# Side-chain swaps in an antibody against the twinfilin ADF-H domain

The surface this antibody covers lies on an ADF-H domain of Drosophila melanogaster twinfilin. It runs from a strand and a lysine-bearing loop onto neighbouring helices, where charged side chains sit beside nonpolar ones.

Target sequence: EQLAKVFGKAKNGKFRVIKVSIENEQLSCGATAETKKDWERDYDKLIGPLLEKDVPCYILYRLDAKIPLGYSWLLISWTPDTASIRQKMVYASTKATLKTEFGSAYITEELHATTLDECTLEGYR

Starting antibody Fv: VH: QVQLVQSGAEVKKPGSSVKVSCKASGYTFTYVDIHWVRQAPGQGLEWMGEIVTFNRKADYNQRFKGRVTITADESTSTAYMELSSLRSEDTAVYYCARLNPVNLIELFIWGQGTLVTVSS VL: DIVMTQTPLSLSVTPGQPASISCRSSQSLVNSDGNTYLHWYLQKPGQSPQLLIYEVSNRFSGVPDRFSGSGSGTDFTLKISRVEAEDVGVYYCMQDLGDEPTFGQGTKLEIK

Backbone model:
């Protein structure tokens, strides 16, 4: 499906960030953005617009650190406390599937965030 | 669709301050950068600064020498630009602008502009 | 600051004829990732600026195909293959690679 196509393009170098959500009980790629500056300067500018208050999502964010097959990625699990219990459970149980679909070897950092401050660059560090 | 609606025109005396507002409408305010750009009559566009609302960090054009302050109020989906110590050359249309959050490849969606006239 | 220089500053064109606007940057707008951060805006009379072309050559949604952009590095061109009355206004190039966005001086397009 379109998900695999987007993930393939991301690993080949143009995408900085991919928003992934669960729609109709399936993983779905939402917004993407390409690299503009280095990963630190892109971070707050690209991640902020992708988050929705009260709505969970996953964010795959490309770090500039090299690994044998390309670049390493950060997986952010945005699960705000104000999301419904059902959404929280669905996103918690689906994370393993996302990691498999994207490629676990590419994901070298993970962040679980329930507040917006945790999603900022400062919060990541 | 996201729209940016700015406050109305203002007439100010030299030495005073002006605060222009920029309200996002059409959906719930999201964490998106807001830029301010001005245009003097018959002149081009001059970037004044930005605020990254996600971390509340503002950056300014050094040419304004600390006269500009940019803030945002998430609860009202409104960004503000305050220019102090006004001079006659500050007469301009002031625009706010932001990225379109739907497809992050569009760089700026602009407000309608706010005319600020500085005269004695 | 990256200085953006547009030529010409004013252009008067017979309807149906082509128009060409040049923009030159004081340093390369190519990022280390290969992307080029040069954009074109049109400000129609009495309106705020609106995006025409992003990243050198990509037309924004709804922009007619008579508008095209080209160039590389520091030298960029906006072309209108056949000017129409609705195309009047001031055209700006803009870069957002540097620490601050900067604009060219603008090119005023008029119909003769």
């Amino acid at each position: 499906e379109q998900l695999a196509k987007v993930f393939g393009k991301a690993k080949n170098g143009k995408f900085r960030v991919i928003k992934v959500s669960i729609e109709n009980e399936q993983l779905s790629c939402g917004a993407t953005a390409e690299t503009k500056k280095d990963w630190e300067r892109d971070y707050d500018k690209l991640i902020g617009p992708l988050l929705e208050k009260d709505v969970p999502c996953y964010i795959l964010y490309r770090l500039d650190a090299k690994i044998p097959l390309g670049y390493s990625w950060l997986l952010i699990s945005w699960t705000p406390d104000t999301a419904s219990i059902r959404q929280k459970m669905v996103y918690a149980s689906t994370k393993a599937t996302l990691k498999t679909e994207f490629g676990s070897a590419y994901i070298t950092e993970e962040l679980h965030a329930t507040t917006l401050d945790e999603c900022t660059l400062e919060g990541y560090r | 669709q996201v729209q940016l609606v700015q406050s109305g025109a203002e007439v100010k005396k030299p030495g005073s301050s002006v605060k222009v507002s920029c309200k996002a409408s059409g959906y719930t305010f999201t964490y998106v950068d807001i830029h301010w750009v001005r245009q003097a009559p018959g002149q081009g566009l001059e970037w004044m600064g930005e605020i990254v609302t996600f971390n509340r960090k503002a950056d300014y054009n050094q040419r304004f020498k600390g006269r500009v302050t940019i803030t945002a109020d998430e609860s009202t989906s409104t960004a503000y630009m305050e220019l102090s110590s006004l001079r006659s050359e500050d007469t301009a249309v002031y625009y706010c602008a932001r990225l379109n959050p739907v497809n992050l490849i569009e760089l700026f969606i602009w407000g309608q502009g706010t005319l600020v006239t500085v005269s004695s | 600051d990256i200085v953006m220089t547009q030529t010409p500053l004013s252009l008067s064109v017979t309807p149906g004829q082509p128009a060409s606007i040049s923009c030159r940057s004081s340093q390369s707008l190519v990022n280390s990732d290969g992307n080029t951060y040069l954009h074109w805006y049109l400000q129609k009379p009495g309106q705020s600026p609106q995006l025409l072309i992003y990243e050198v050559s990509n037309r924004f949604s709804g922009v007619p195909d008579r508008f095209s952009g080209s160039g590389s590095g520091t030298d960029f061109t906006l072309k209108i293959s056949r000017v129409e009355a609705e195309d009047v206004g001031v055209y700006y190039c803009m870069q957002d690679l540097g620490d601050e966005p900067t604009f060219g001086q603008g090119t005023k397009l008029e119909i003769k």

Every statement about binding here, like every structure, comes from computation rather than experiment. Binder residues carry H: for the heavy chain or L: for the light chain, and unprefixed residues belong to the target. Numbering is sequential along each chain.

Each mutant is built on the reference, the best design so far, and compared with it. Its swaps carry forward only if it becomes the new reference.

## H:Phe54Tyr + L:Asp96Trp

Would you expect these swaps to help the binder engage the target?

Prediction: No, they should greatly hinder engagement.

In the reference, H:Phe54 of CDR-H2 nestles among Asp44, Ile47, Gly48, Leu51, Leu116, Cys119 and Thr120, while L:Asp96 of CDR-L3 forms a salt bridge with Lys36. The mutant cannot be placed reliably. Burying a hydroxyl in a largely nonpolar patch could be costly, as could replacing a charge partner with a bulky ring.

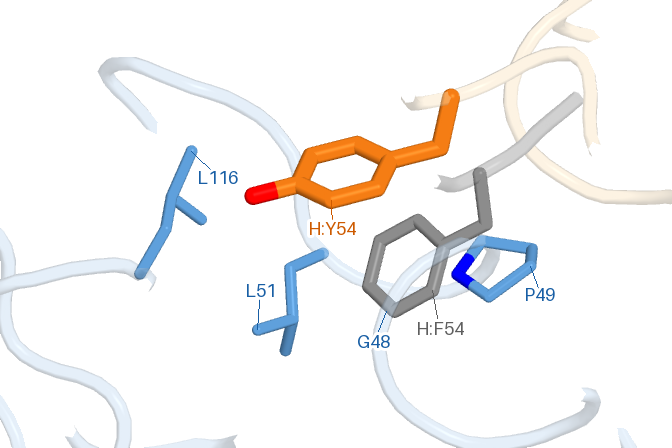
H:Phe54Tyr near Gly48, Pro49, Leu51 and Leu116, with the old binder laid onto the new pose (old side chain gray, new orange, target blue). In every panel, a dashed line is a polar contact in that particular model; some don't hold up in repeat predictions, and the text doesn't count them.

## H:Asp33Glu + H:Phe54Gln

Relative to the reference, is this mutant a tighter or a looser binder?

Prediction: Much looser.

H:Asp33 of CDR-H1 pairs with Lys45 in the reference. Glutamate keeps that charge at a longer reach, while glutamine puts a polar amide in place of the H:Phe54 ring. No dependable pose emerges, and lost nonpolar packing is a plausible cause.

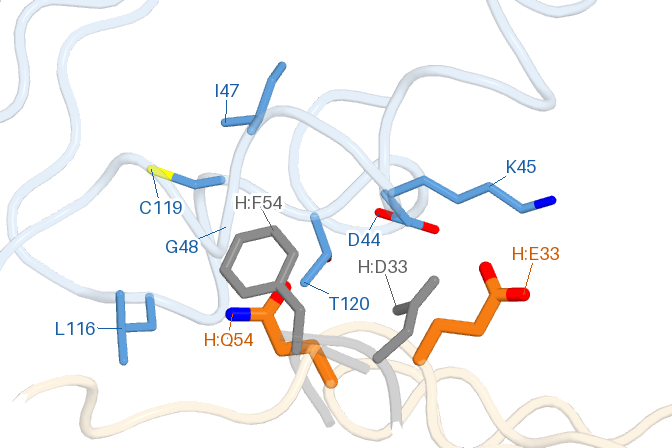
H:Asp33Glu + H:Phe54Gln with Asp44, Lys45, Gly48 and Leu116.

## H:Val52Thr + H:Phe54Leu

Is this mutant a weaker or stronger partner for the target?

Prediction: Apparently neither.

H:Thr52 stays against Lys45, adds a hydrogen bond to it and reaches Asp44. Leucine retains Asp44, Gly48, Leu116 and Thr120 but gives up Ile47, Leu51 and Cys119. A smaller hydrophobic residue may suffice here, or gains elsewhere may offset its shorter reach.

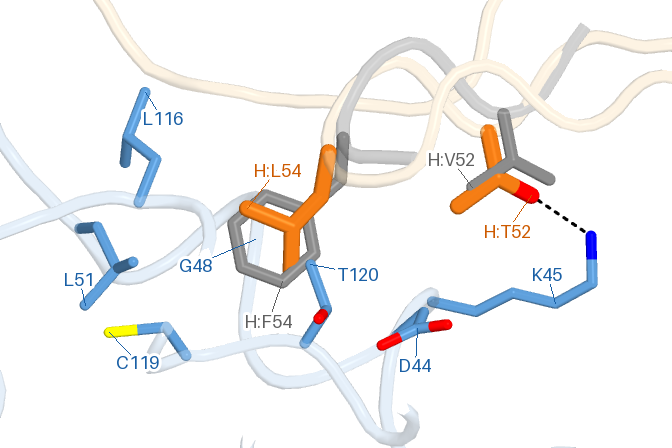
H:Val52Thr + H:Phe54Leu with Asp44, Lys45, Gly48 and Leu116.

## H:Asp33Thr + H:Asn55Ser

Would you expect this pair to improve engagement?

Prediction: Yes, it should help, and this mutant becomes the reference.

The contacts do not readily explain why. H:Thr33 only grazes Lys45, losing the salt bridge, and H:Ser55 rests on Asp44 without asparagine's hydrogen bond. H:Leu99 of CDR-H3 does gain packing against Lys45, but neither swap can be credited alone.

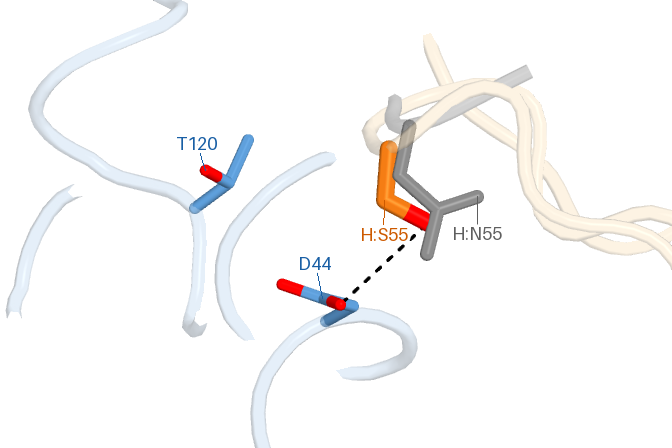
H:Asn55Ser beside Asp44 and Thr120.

## H:Ile105Ser + H:Phe108Glu

Do these CDR-H3 swaps make binding tighter or looser?

Prediction: Neither; affinity roughly matches the reference.

Neither original residue touches the target consistently. H:Ser105 merely brushes Lys36, and H:Glu108 remains out of steady contact. Elsewhere, H:Glu106 loses its salt bridges to Lys36 and Lys45 while H:Glu74 gains one to Lys53, perhaps in compensation.

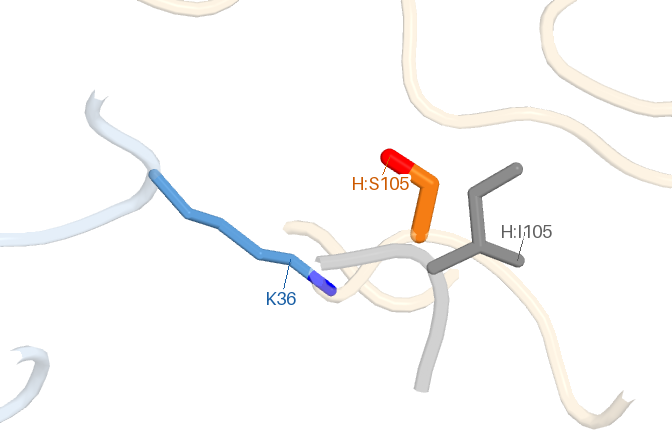
H:Ile105Ser near Lys36.

## H:Ser55Glu

Does this swap make a weaker or stronger partner?

Prediction: Weaker, it appears.

Glutamate keeps serine's contact with Asp44 and adds a hydrogen bond to Thr120, but it brings negative charge close to Asp44 and Glu122. Repulsion from this acidic edge probably outweighs the new bond.

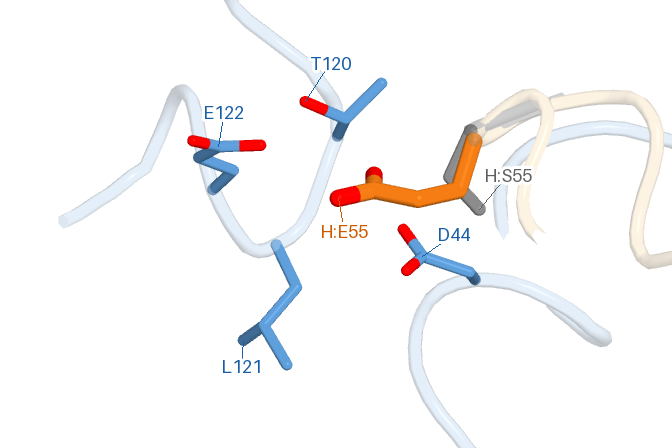
H:Ser55Glu with Asp44, Thr120 and Glu122.

## H:Leu99Lys + H:Glu106Arg

Would you expect these swaps to help CDR-H3 engage the target?

Prediction: No, they should hinder it severely.

In the reference, H:Leu99 lies against Lys45, and H:Glu106 pairs with Lys36 and Lys45. The mutant has no trustworthy bound arrangement. Both swaps put positive charge where the target presents lysines, so repulsion is a likely cause.

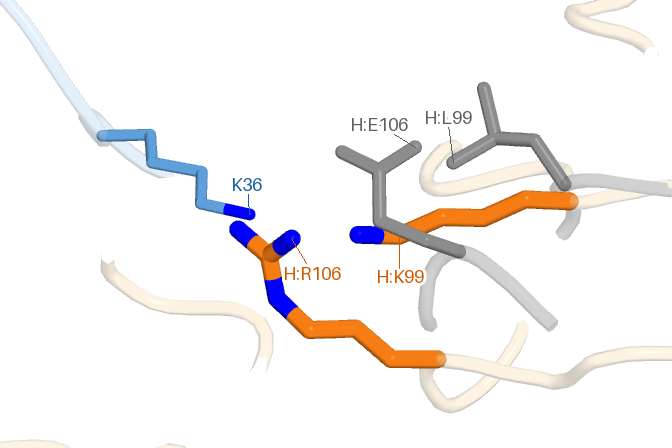
H:Leu99Lys + H:Glu106Arg near Lys36, with the old binder laid onto the new pose.

## H:Val52Ile + H:Phe54Leu

Compared with the reference, is this a tighter or a looser binder?

Prediction: Neither; affinity is about level.

Isoleucine covers Asp44 and Lys45 as valine does. Leucine keeps only Gly48, Leu116 and Thr120 from the ring's footprint. Its tolerance in another pairing suggests that nonpolar character matters more here than aromaticity.

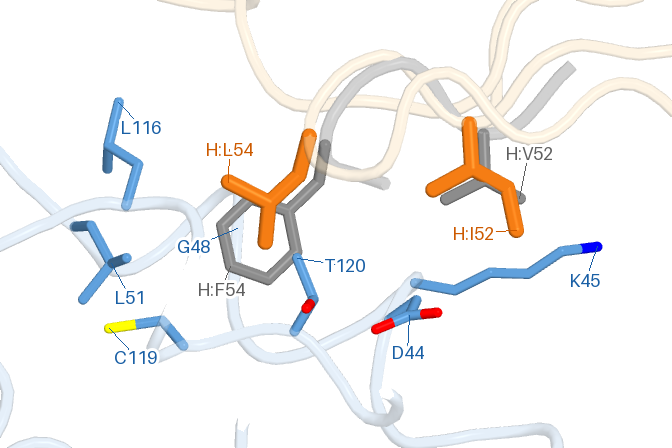
H:Val52Ile + H:Phe54Leu with Asp44, Lys45, Leu116 and Thr120.

## H:Glu106Gln + L:Leu97Trp

Is this mutant a weaker or stronger partner for twinfilin?

Prediction: Far weaker, it appears.

Glutamine removes the charge that pairs with Lys36 and Lys45, and tryptophan adds bulk where L:Leu97 just skims Lys37. Either could disrupt the interface, and the modelled pose is too uncertain to show new contacts.

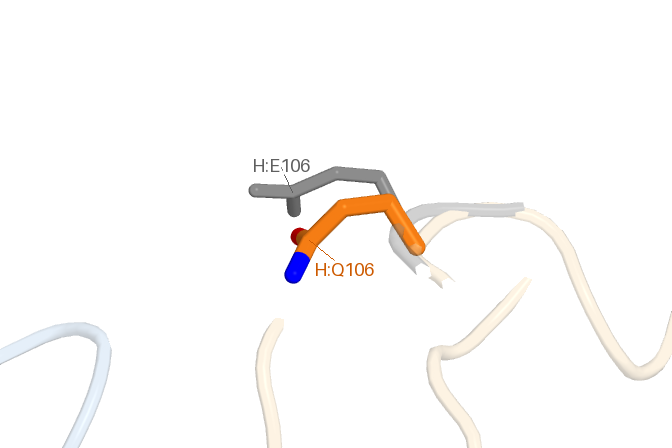
H:Glu106Gln, with the old binder laid onto the new pose.

## H:Phe54Tyr + H:Ser55Asn

Would you expect these CDR-H2 swaps to aid engagement?

Prediction: No, they should hinder it greatly.

The reference's contacts around Asp44 and Leu116 give way to an unreliable pose. The starting design accommodates H:Asn55, whereas both mutants carrying H:Tyr54 fare very poorly. Suspicion therefore falls on the added hydroxyl, although it is not tested alone.

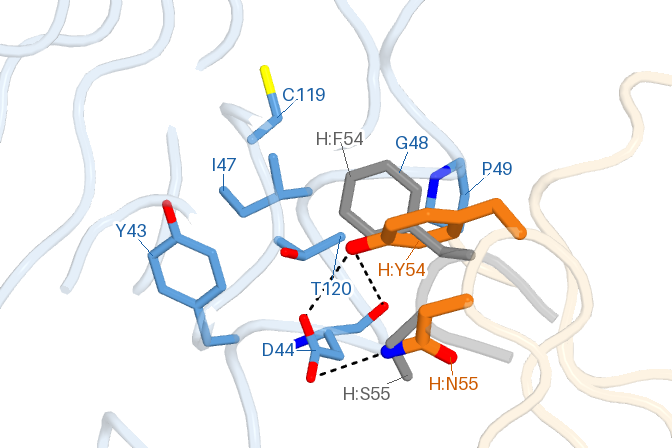
H:Phe54Tyr + H:Ser55Asn with Asp44, Ile47, Gly48 and Cys119.

## H:Tyr31Phe + H:Leu104Glu

Does this mutant bind more tightly or more loosely than the reference?

Prediction: Neither; affinity is similar.

H:Phe31 in CDR-H1 keeps Gly48 and trades Leu116 for Pro49 and Leu51. H:Glu104 loses leucine's packing on Lys36 and Leu46, along with its backbone hydrogen bond to Lys36. The binder shifts, and a new backbone bond from H:Pro101 to Lys36 may help compensate.

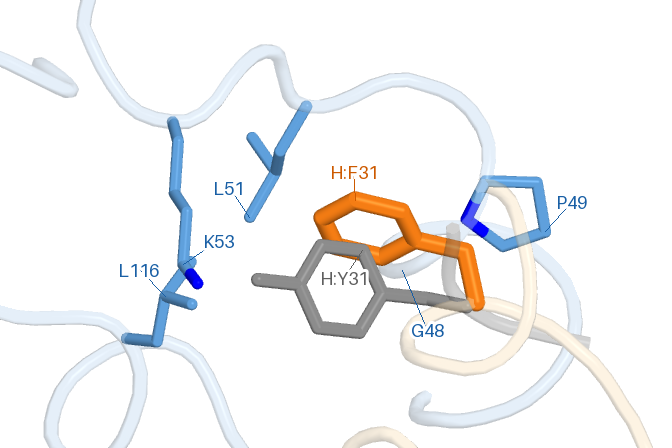
H:Tyr31Phe with Gly48, Pro49, Leu51 and Leu116.

## L:Asp33Thr + L:Tyr37Gln

Do these CDR-L1 swaps make a weaker or stronger partner?

Prediction: Much stronger, it appears. This mutant becomes the reference.

L:Thr33 settles against Thr35, which aspartate hardly reaches in the preceding reference. L:Gln37 preserves tyrosine's packing on Lys36 and adds a hydrogen bond to it. A closer polar fit to this loop may explain the gain, even though H:Glu106 loses its salt bridge to Lys36.

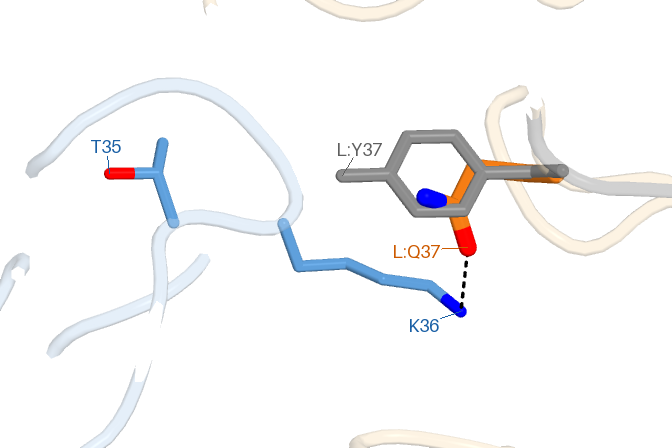
L:Tyr37Gln beside Thr35 and Lys36.

## L:Thr33Asp + L:Gly98Ser

Would you expect these swaps to help the binder engage?

Prediction: Yes, slightly. Both carry forward into the new reference.

The restored aspartate now contacts Lys14, hydrogen-bonds to Thr35 and forms a salt bridge with Arg62, although nearby Asp64 may temper the benefit. L:Ser98 keeps glycine's backbone bond to Lys37, and H:Glu106 gains a salt bridge to that lysine. What L:Asp33 can reach seems to depend on its neighbours.

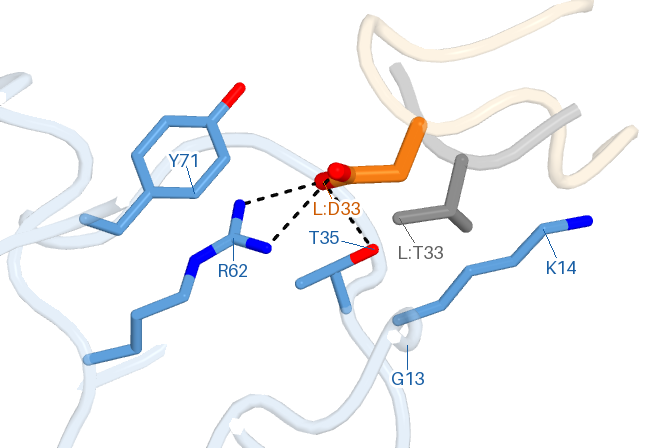
L:Thr33Asp with Lys14, Thr35 and Arg62.

## H:Leu104Phe + L:Leu97Asp

Relative to the reference, is this mutant tighter or looser?

Prediction: Looser.

H:Leu104 fits against Lys36, Asp42, Lys45 and Leu46, with a backbone bond to Lys36. Phenylalanine keeps only Leu46 of these, turning to Ala33, Pro49 and Leu50. L:Asp97 exchanges glancing lysine contacts for a backbone bond to Arg41, while H:Arg56 loses its salt bridge to Asp117. The losses apparently outweigh the gains.

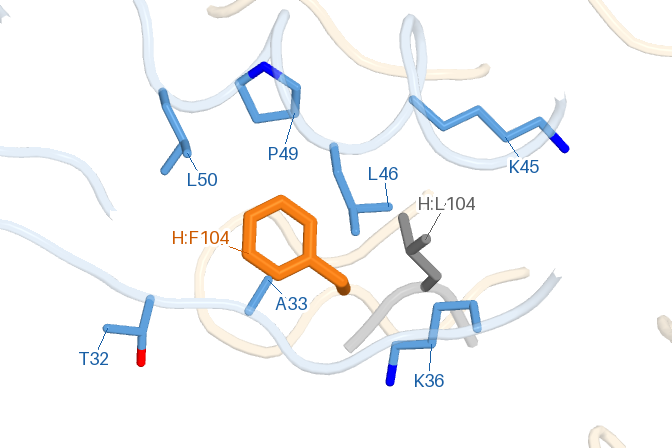
H:Leu104Phe with Ala33, Lys36, Leu46, Pro49 and Leu50.

## L:Asn35Asp + L:Asp96Asn

Is this mutant a weaker or stronger partner for the target?

Prediction: Much weaker, it appears.

L:Asp35 gains a salt bridge to Lys14 but loses asparagine's hydrogen bonds to Thr35 and sits near the like charge of Glu34. L:Asn96 gives up the salt bridge to Lys36. Net charge is unchanged, so its placement seems to be what matters.

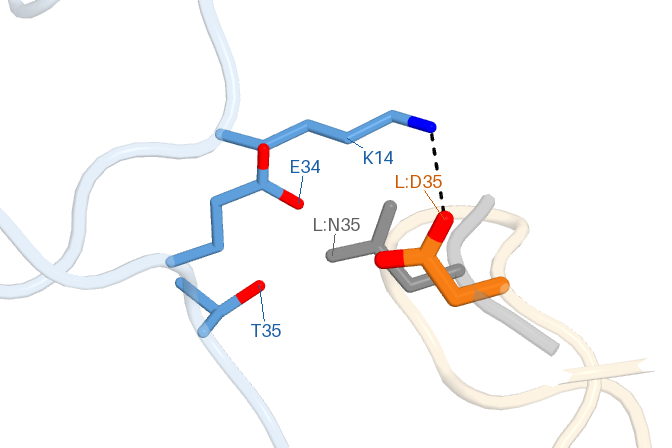
L:Asn35Asp with Lys14, Glu34 and Thr35.

## H:Tyr31Met + L:Asp33Tyr

Would you expect this pair to help engagement?

Prediction: No, it should hinder it.

Methionine retains Gly48 and Leu116 but loses Pro49. L:Tyr33 lies against Thr35, Arg62 and Tyr71 and hydrogen-bonds to Arg62 and Asp64. These additions may not repay the loss of aspartate's salt bridge to Arg62, or of the one between H:Glu106 and Lys37.

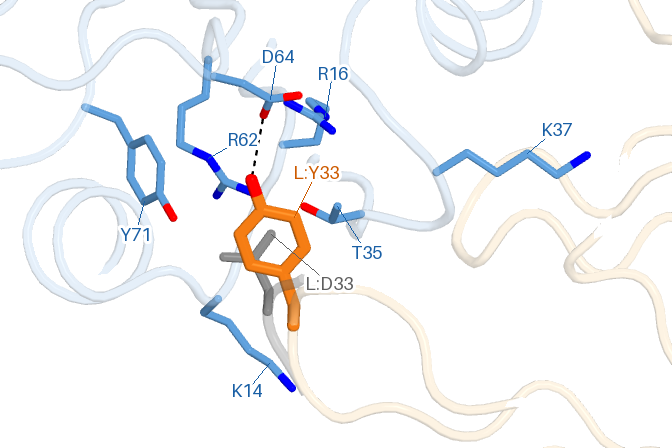
L:Asp33Tyr with Thr35, Arg62, Asp64 and Tyr71.

## H:Leu99Gln

Does this swap give a tighter or a looser binder?

Prediction: Tighter. This mutant becomes the reference.

Glutamine lies against Lys45 as leucine does and also hydrogen-bonds to it. With no accompanying swap, the gain belongs to this one. A neutral amide probably suits the site because it can accept a bond from lysine's charged tip, which neither leucine nor another lysine can offer.

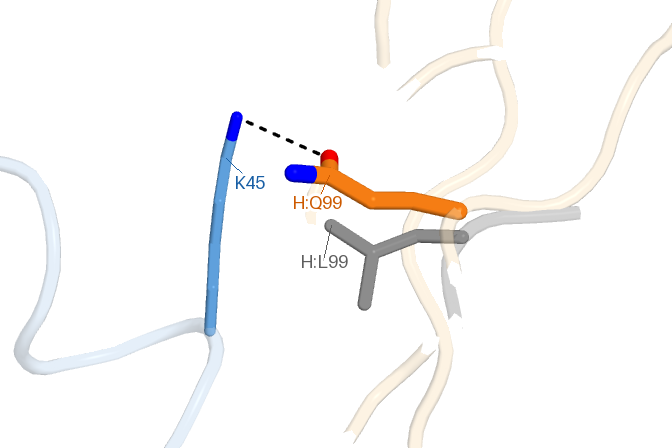
H:Leu99Gln beside Lys45.

## L:Gln37Leu + L:Leu97Phe

Do these swaps make a weaker or stronger partner?

Prediction: Apparently neither.

L:Leu37 keeps the packing on Lys36 without the hydrogen bond, and L:Phe97 only brushes Lys37. Glutamine's bond thus looks dispensable, although a new backbone bond between H:Val102 and Glu34 may mask its loss.

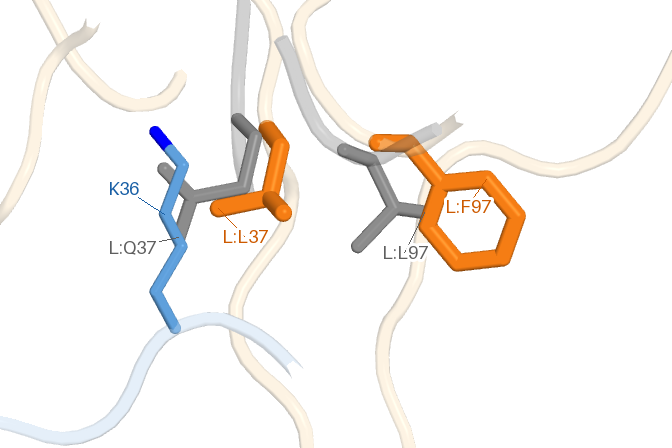
L:Gln37Leu + L:Leu97Phe near Lys36.

## The resulting design

The best design overall is the reference established by H:Leu99Gln. It differs from the start by H:Asp33Thr + H:Asn55Ser + H:Leu99Gln + L:Tyr37Gln + L:Gly98Ser and is predicted to bind far better, with a confidently modelled interface.

Final sequence: VH: QVQLVQSGAEVKKPGSSVKVSCKASGYTFTYVTIHWVRQAPGQGLEWMGEIVTFSRKADYNQRFKGRVTITADESTSTAYMELSSLRSEDTAVYYCARQNPVNLIELFIWGQGTLVTVSS VL: DIVMTQTPLSLSVTPGQPASISCRSSQSLVNSDGNTQLHWYLQKPGQSPQLLIYEVSNRFSGVPDRFSGSGSGTDFTLKISRVEAEDVGVYYCMQDLSDEPTFGQGTKLEIK

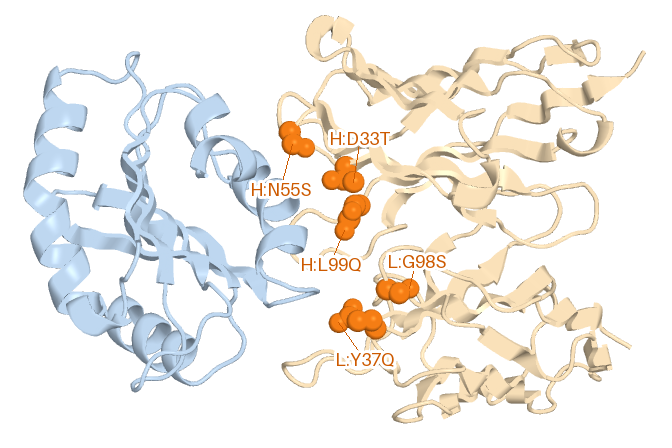
The whole final complex, target pale blue and binder pale orange, with side chains that differ from the start as orange spheres.

## What this target wants from a binder

On the patch around Gly48 and Leu116, the predictions favor a nonpolar side chain at H:54, either phenylalanine or leucine. Beside it, they favor small, neutral H:Ser55 against Asp44.

Around the lysines, they favor well-placed acids and amides: H:Glu50 and H:Gln99 for Lys45, L:Asp96 and L:Gln37 for Lys36, and H:Glu106 for Lys37. Leucine is also tolerated at L:37. H:Leu104 supplies packing against Lys36 and Leu46, while L:Asp33 meets Thr35 and Arg62, and neutral L:Asn35 links Lys14 and Glu34.

Most swaps come in pairs, so individual blame is tentative. Still, the predictions favor avoiding tyrosine or glutamine at H:54, bulky rings at H:104 and L:33, acids beside Asp44 or Glu34, and any swap that removes the negative charge at H:106 or L:96 or points positive charge at the target's lysines.